Client: The target is a DUF1492 domain-containing protein from Streptococcus, possibly just one domain of it: MNKMTIINRLKNLKTIDIEIMSKRQEIVSLRSKVLKSPQFTNMPKGTHFGNATEKLNLQIIDDTDRINKEIAELYSERQILIRAIDSLDNNLERNVIRLYYLNNYTWLEISRQLNWSIRQLQRFKDNGVAKLEKILVN

The starting design is a 67-residue minibinder: DARREFMRRLRIEMKPLLDAYEAIGGQVPDEIAAHDWDPSSADDEEENEKLLENLPRLLAIRAAVQQ

Here is the predicted structure of the unmutated complex.
């Protein structure tokens, strides 16, 4: 059973903000279901909705809590990776890794911005990743 | 799974050959350099297809290094 590599964690970082946004959208959808419940819109006292409506609301609460926990885990992973990247002492290694994995620049864009060949940028990336592997012991 | 292992080994074997090619005075084209050379990217079929489109150029680099 292989542990998740630092490279796979960095690749996930590329899409982590989109994943968080998608999960927040799911919560909005779930809250729309609660707002449409008659009990949430001032149902008359004594109506026969108590048990079935309560079970629906509890299910939505449970799903919302699960998704919020998933979002918190994603933010925690994001913060862990960013702090590790920012701890790199070499400016080029740090900047190349940030531009490629956090800011989603292409190698061509990084090459134009930093005025280094793609081959040299990838060497900076490889060296920085090797250091991150030591910092982020799995 | 044979395809994944082939793509993984291709990356492992070719990456040092790019270094060797540069050492003998060759210039790796940007299109070749910009591929994802990490072996775990063998799980990414879109990247695998892009890499395979360049296979003849990779083989030419290997041939140049071996001479």
């Amino acid at each position: 059973m292989n542990k998740m590599t630092i490279i796979n964690r960095l690749k996930n970082l590329k899409t982590i903000d989109i994943e968080i946004m998608s999960k927040r959208q799911e919560i909005v959808s779930l809250r729309s279901k609660v707002l449409k419940s008659p009990q949430f819109t001032n149902m008359p006292k004594g109506t026969h909705f108590g048990n079935a409506t309560e079970k629906l609301n509890l299910q939505i609460i449970d799903d919302t809590d699960r998704i919020n926990k998933e979002i918190a885990e994603l933010y925690s992973e994001r913060q862990i990776l960013i702090r590790a990247i920012d701890s790199l002492d070499n400016n080029l290694e740090r900047n190349v890794i940030r531009l490629y994995y956090l800011n989603n620049y292409t190698w061509l864009e990084i090459s134009r911005q930093l005025n280094w060949s793609i081959r040299q940028l990838q060497r900076f990336k490889d060296n920085g990743v090797a250091k991150l592997e030591k910092i982020l012991v799995n | 799974d044979a395809r994944r292992e082939f793509m993984r080994r291709l990356r492992i074997e070719m990456k040092p050959l790019l270094d060797a090619y540069e050492a003998i005075g060759g210039q790796v084209p940007d299109e070749i350099a910009a591929h994802d050379w990490d072996p775990s990217s063998a799980d990414d079929e879109e990247e695998n297809e892009k890499l395979l489109e360049n296979l003849p150029r990779l083989l030419a680099i290997r041939a140049a290094v071996q001479q």

Where do they meet?

Consultant: At a largely helical site rich in positive charge. On the binder's first helix, Asp19 and Glu22 form salt bridges with target Arg119 and Arg123, while Lys15 pairs with target Asp126. The second helix lies against target Trp107, Leu108 and Ile118, and the following loop reaches target Ile7, Asn8 and Lys11. Every structure and outcome here is computed, with nothing measured in a lab.

Client: What does Glu22Arg do in the binder's first helix?

Consultant: It ranks far worse than the starting design. Glu22 rests against target Arg119 and pairs with it and Arg123; with arginine there, the binder has no reliable placement. Positive charges facing each other probably repel.

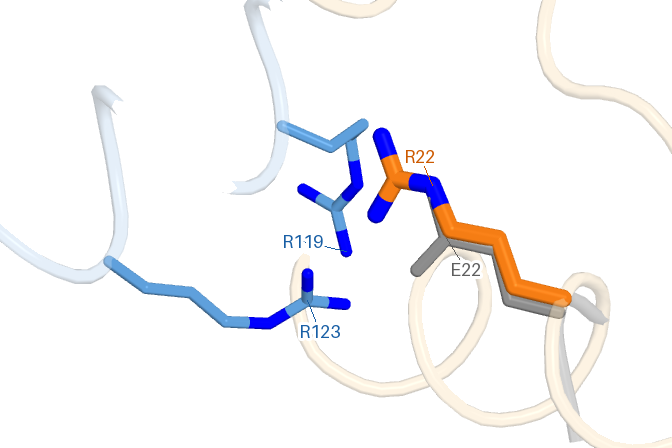
Glu22Arg overlaid on the earlier pose, with the old side chain gray, the new one orange, and target Arg119 and Arg123 blue. Dashes in these pictures mark polar contacts in a single prediction; the text follows the consensus of the predictions, so the two can differ.

Client: And Asp30Asn, in the second helix?

Consultant: It is predicted to be tolerated, with no real gain, so the starting design remains the incumbent, our best so far. Asn30 keeps the aspartate's contact with target Ile118 but not Leu108, and binder Ser40 loses its hydrogen bond to target Asn8. The charge at position 30 seems dispensable.

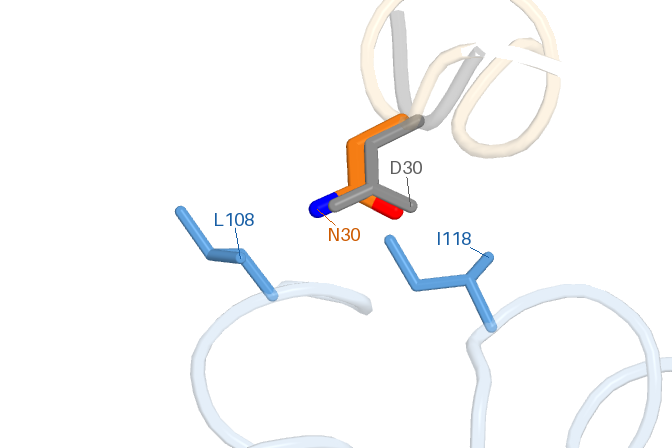
Asp30Asn beside target Leu108 and Ile118.

Client: What about Pro16Ala, in the first helix?

Consultant: The modelled interface improves, and this design becomes the incumbent. The contacts don't explain why: neither residue steadily touches the target, and binder Ser40 loses its hydrogen bond to target Asn8. Proline disrupts helical hydrogen bonding, so alanine may steady the helix carrying Lys15, Asp19 and Glu22.

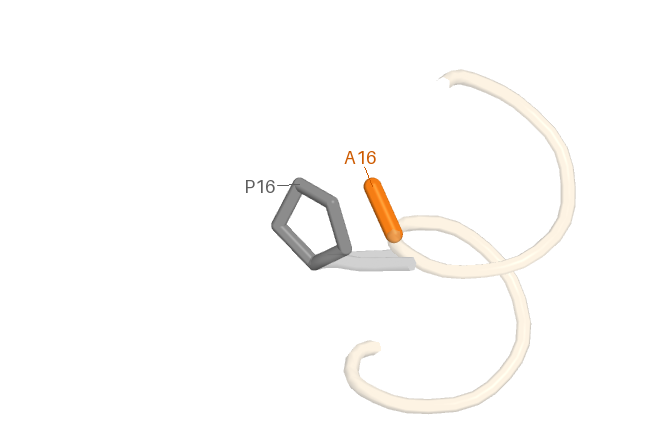
Pro16Ala, with no target residue near enough to draw.

Client: With Ala16 carried forward, how does Ala34Tyr fare?

Consultant: It is predicted to be severely damaging. In the incumbent's second helix, Ala34 grazes target Trp107, Ile118 and Gln122, whereas the tyrosine design finds no dependable docking arrangement. A space that suits a methyl group probably cannot hold an aromatic ring.

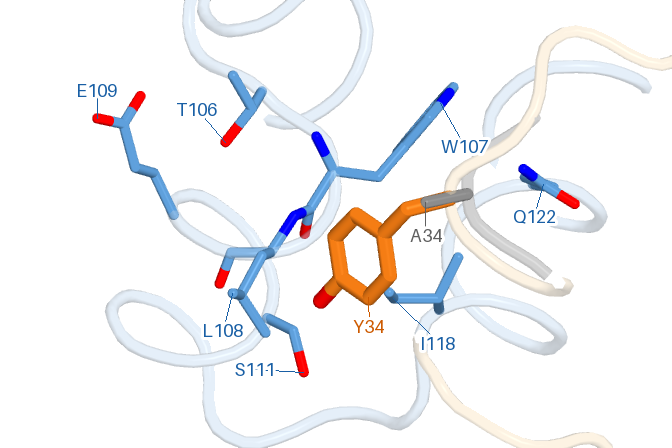
Ala34Tyr overlaid on the earlier pose, among target residues including Trp107, Leu108, Ile118 and Gln122.

Client: What does Glu22Arg do now that Ala16 is present?

Consultant: The modelled interface again deteriorates sharply. The glutamate's bridges to target Arg119 and Arg123 give way to an uncertain placement, so whatever Ala16 contributes does not offset the likely repulsion.

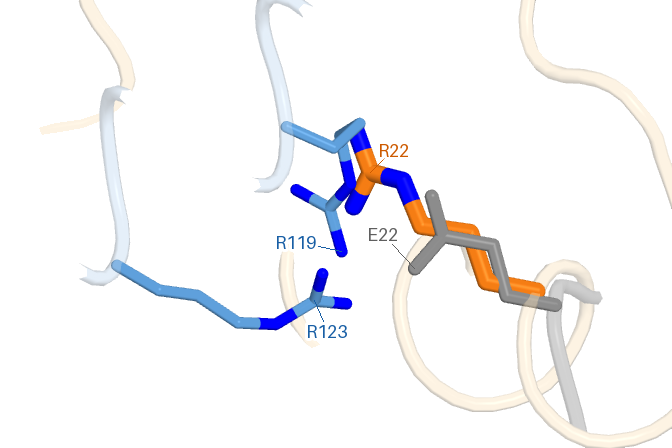
Glu22Arg overlaid on the earlier pose, near target Arg119 and Arg123.

Client: And the small, neutral option, Glu22Ala?

Consultant: That also ranks far worse than the incumbent. Alanine can make no salt bridge to target Arg119 or Arg123, and no convincing complex emerges. Since it adds no positive charge, losing the glutamate's interactions appears to be enough to do the harm.

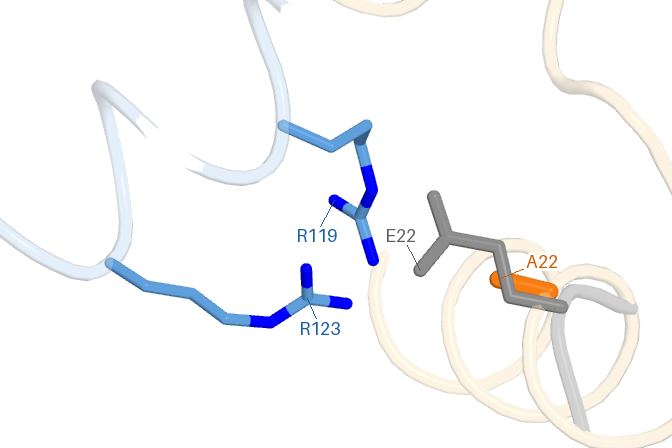
Glu22Ala superimposed on the earlier pose, with target Arg119 and Arg123.

Client: In the binder's loop, what comes of Ser40Asp?

Consultant: It is predicted to be advantageous, and joins Ala16 in the new incumbent. Ser40 only brushes target Ile7, Asn8 and Lys11, while Asp40 settles against target Thr5. Elsewhere, binder His35 gains a backbone hydrogen bond to target Gln122, and binder Asp44 a salt bridge to target Lys11. The benefit may come from reseating the loop, since the new acid forms no salt bridge itself.

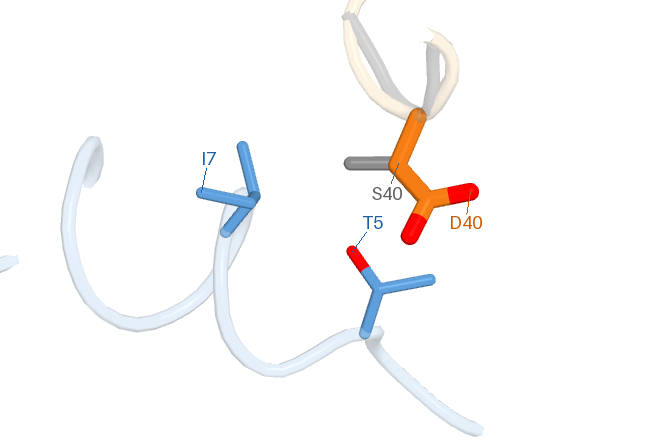
Ser40Asp with target Thr5 and Ile7, the old binder overlaid on the new pose.

Client: How about Asp36Asn in that loop?

Consultant: The design ranks far worse. Asp36 pairs with target Lys11, but Asn36 merely skims target Tyr100. Binder Asp43 picks up a bridge to that lysine, yet binder Ala34, His35 and Asp40 lose their respective contacts with target Trp107, Gln122 and Thr5. Asparagine is similar in size, which suggests that the charge holds this region in place.

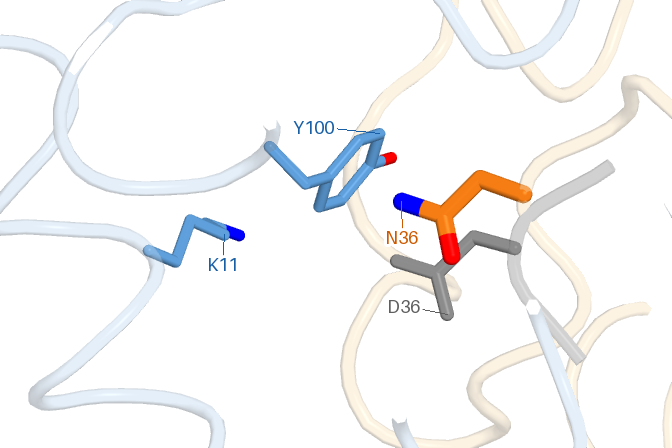
Asp36Asn with target Lys11 and Tyr100.

Client: Back in the first helix, what about Ile12Val?

Consultant: The ranking is essentially unchanged, and the incumbent keeps Ile12. Neither side chain makes lasting contact with the target, so a slightly smaller hydrophobic residue plausibly matters little.

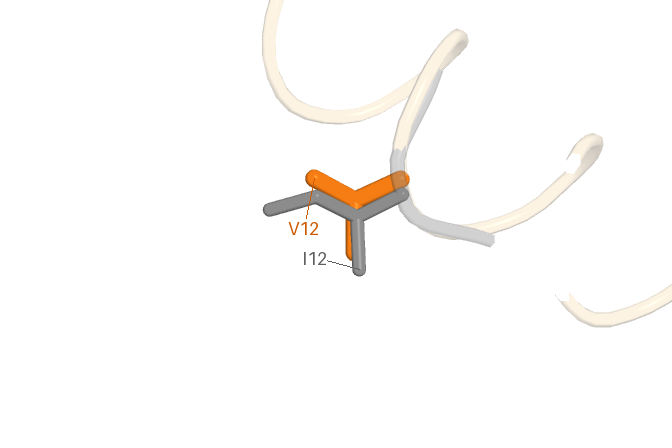
Ile12Val, with no target residue within drawing range.

Client: What happens with Asp40Leu?

Consultant: This mutation is predicted to impair binding greatly. The aspartate's contact with target Thr5 is replaced by a glancing one with target Asn8. Binder Ala34 and His35 part from target Trp107 and Gln122, and binder Asp38 loses the bridge it makes to target Lys125 in the incumbent. New packing of binder Asp30 against target Leu108, and Asp38 against target Lys11, doesn't compensate. A bulkier, nonpolar residue seems to seat the loop poorly.

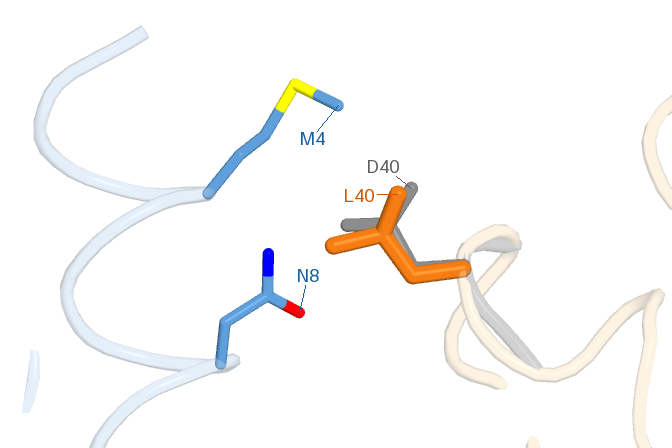
Asp40Leu with target Met4 and Asn8, the old binder overlaid on the new pose.

Client: And Glu22Gln, on the first helix?

Consultant: It is predicted to be highly damaging. Where glutamate bridges target Arg119 and Arg123, glutamine leaves the binder's position unresolved. It has nearly the same shape and can still form hydrogen bonds, so negative charge is probably the missing ingredient.

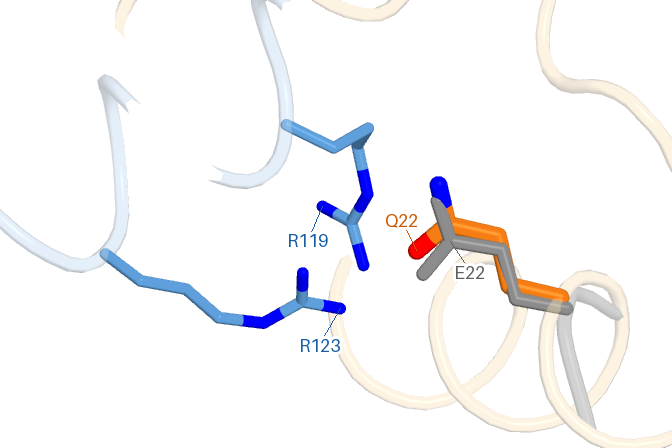
Glu22Gln laid over the earlier pose, beside target Arg119 and Arg123.

Client: How does Lys15Glu fare on the same helix?

Consultant: The modelled interface deteriorates badly. Lys15 pairs with target Asp126, while Glu15 only just reaches target Arg119. Binder Asp38 switches its bridge from target Lys125 to Lys11, and binder Ala34 and His35 lose target Trp107 and Gln122. Although the site is mostly positive, this position faces an acid, which likely repels glutamate.

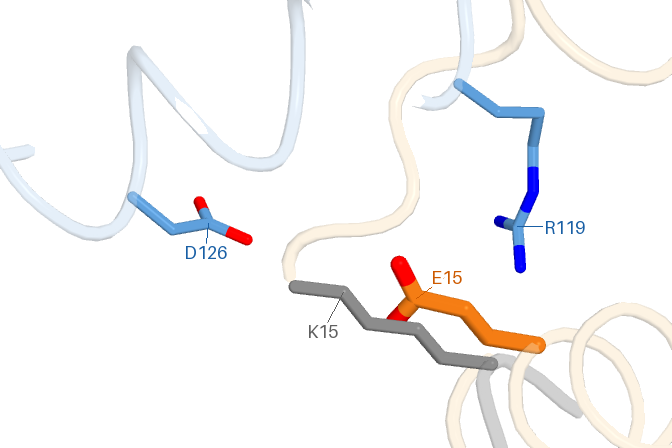
Lys15Glu with target Arg119 and Asp126.

Client: What about Asp43Val in the loop?

Consultant: It ranks worse than the incumbent. Asp43 lightly touches target Asn8, and valine has no persistent partner. Binder His35, Asp40 and Asp44 also lose their respective contacts with target Gln122, Thr5 and Lys11. Asp43 may therefore support the loop's shape despite having little direct contact.

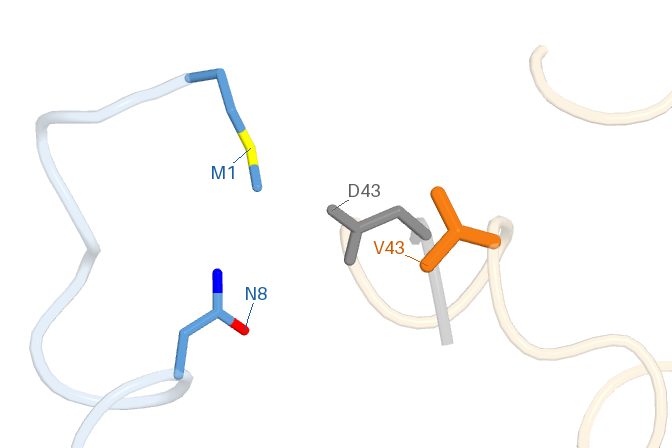
Asp43Val with target Met1 and Asn8.

Client: And Ser41Tyr, nearby?

Consultant: It is predicted to be tolerated, ranking about level, and is not carried forward. Serine's hydrogen bond to target Lys11 gives way to tyrosine packing against target Ile7 and Lys11. Binder Asp36 trades its bridge to that lysine for a hydrogen bond to target Tyr100. The gains and losses may roughly cancel, so that bridge alone may not explain the preference for Asp36.

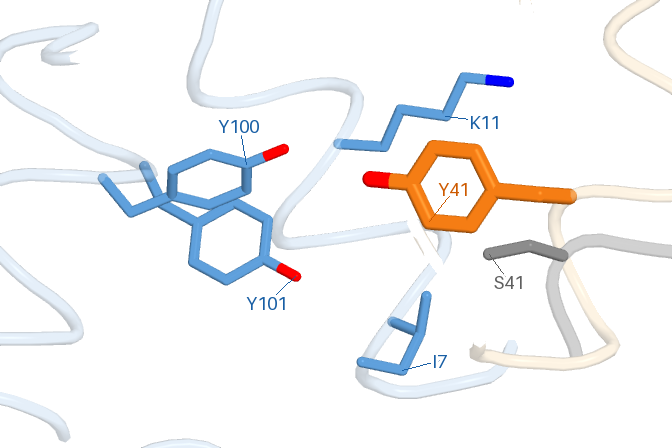
Ser41Tyr among target Ile7, Lys11, Tyr100 and Tyr101.

Client: What does Glu22Asp do?

Consultant: It is predicted to impair binding, though less than the other replacements at this position. Asp22 retains the packing against target Arg119 and the bridges to Arg119 and Arg123. However, binder Asp19 loses target Arg123, and binder His35 and Asp38 lose target Gln122 and Lys125. The shorter acid may reach its partners only by shifting the binder.

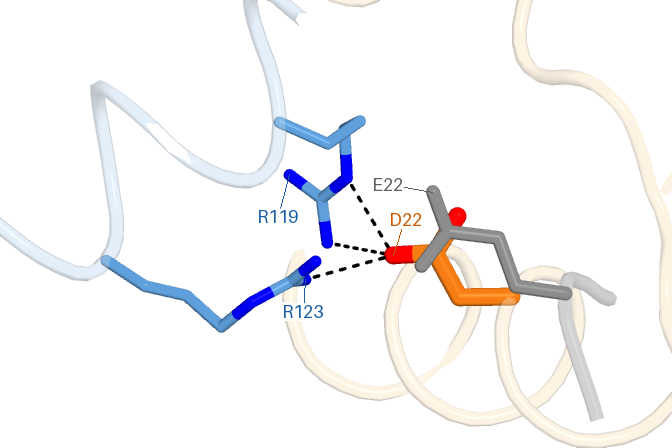
Glu22Asp facing target Arg119 and Arg123.

Client: And the opposite swap a helical turn away, Asp19Glu?

Consultant: That design ranks worse. Either acid bridges target Arg119 and Arg123, so the contacts offer no explanation. Perhaps the longer, more flexible side chain is costlier to hold in place.

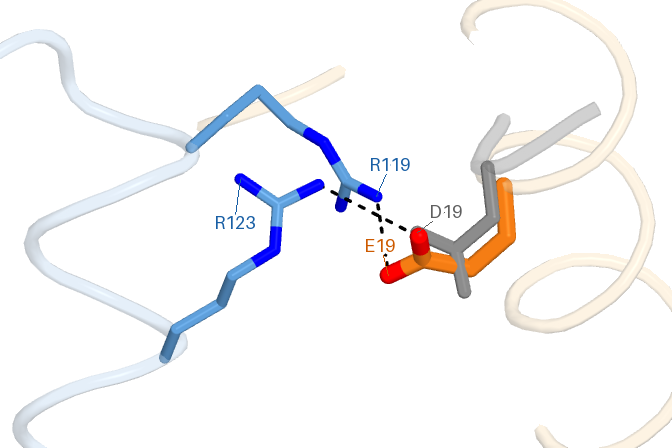
Asp19Glu facing target Arg119 and Arg123.

Client: How about Asp19Gln?

Consultant: The modelled interface deteriorates drastically. Neutral glutamine cannot reproduce the aspartate's salt bridges to target Arg119 and Arg123, and the binder has no trustworthy placement. Since the similarly sized glutamate does less harm, charge appears to matter more than length.

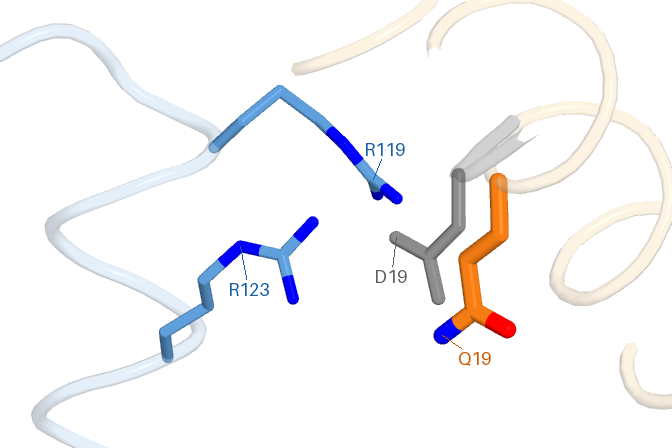
Asp19Gln superimposed on the earlier pose, with target Arg119 and Arg123.

Client: Which design is best overall?

Consultant: The one carrying Pro16Ala and Ser40Asp, which ranks far better than the start and has a confidently predicted interface. Its sequence is: DARREFMRRLRIEMKALLDAYEAIGGQVPDEIAAHDWDPDSADDEEENEKLLENLPRLLAIRAAVQQ

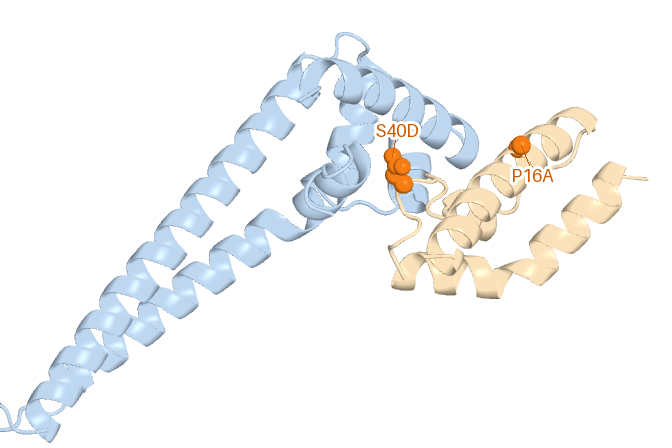
The whole final complex, with the target pale blue, the binder pale orange, and the Pro16Ala and Ser40Asp side chains as orange spheres.

Client: So what does this target want from a binder?

Consultant: The predictions favor charges matched to their local partners. On the binder's first helix, that means Asp19 and Glu22 facing target Arg119 and Arg123, and Lys15 facing target Asp126. Avoid neutralizing either acid or reversing the charge at 15 or 22; even changing an acid's length has a cost. Alanine is preferred to proline at 16, possibly for helix stability.

In the modelled complex, binder Leu18, Val28 and Ala33 also lie against target Arg119, though no mutation tests them. Binder position 34, beside target Trp107, favors small alanine over bulky tyrosine.

In the binder's loop, the predictions favor aspartate at 36, 40 and 43, near target Lys11, Thr5 and Asn8, with binder Asp38 and Asp44 adding bridges to target Lys125 and Lys11. Avoid neutralizing 36 or putting hydrophobic residues at 40 or 43. There is more latitude at binder positions 12, 30 and 41, where valine, asparagine and tyrosine, respectively, are predicted to be tolerated.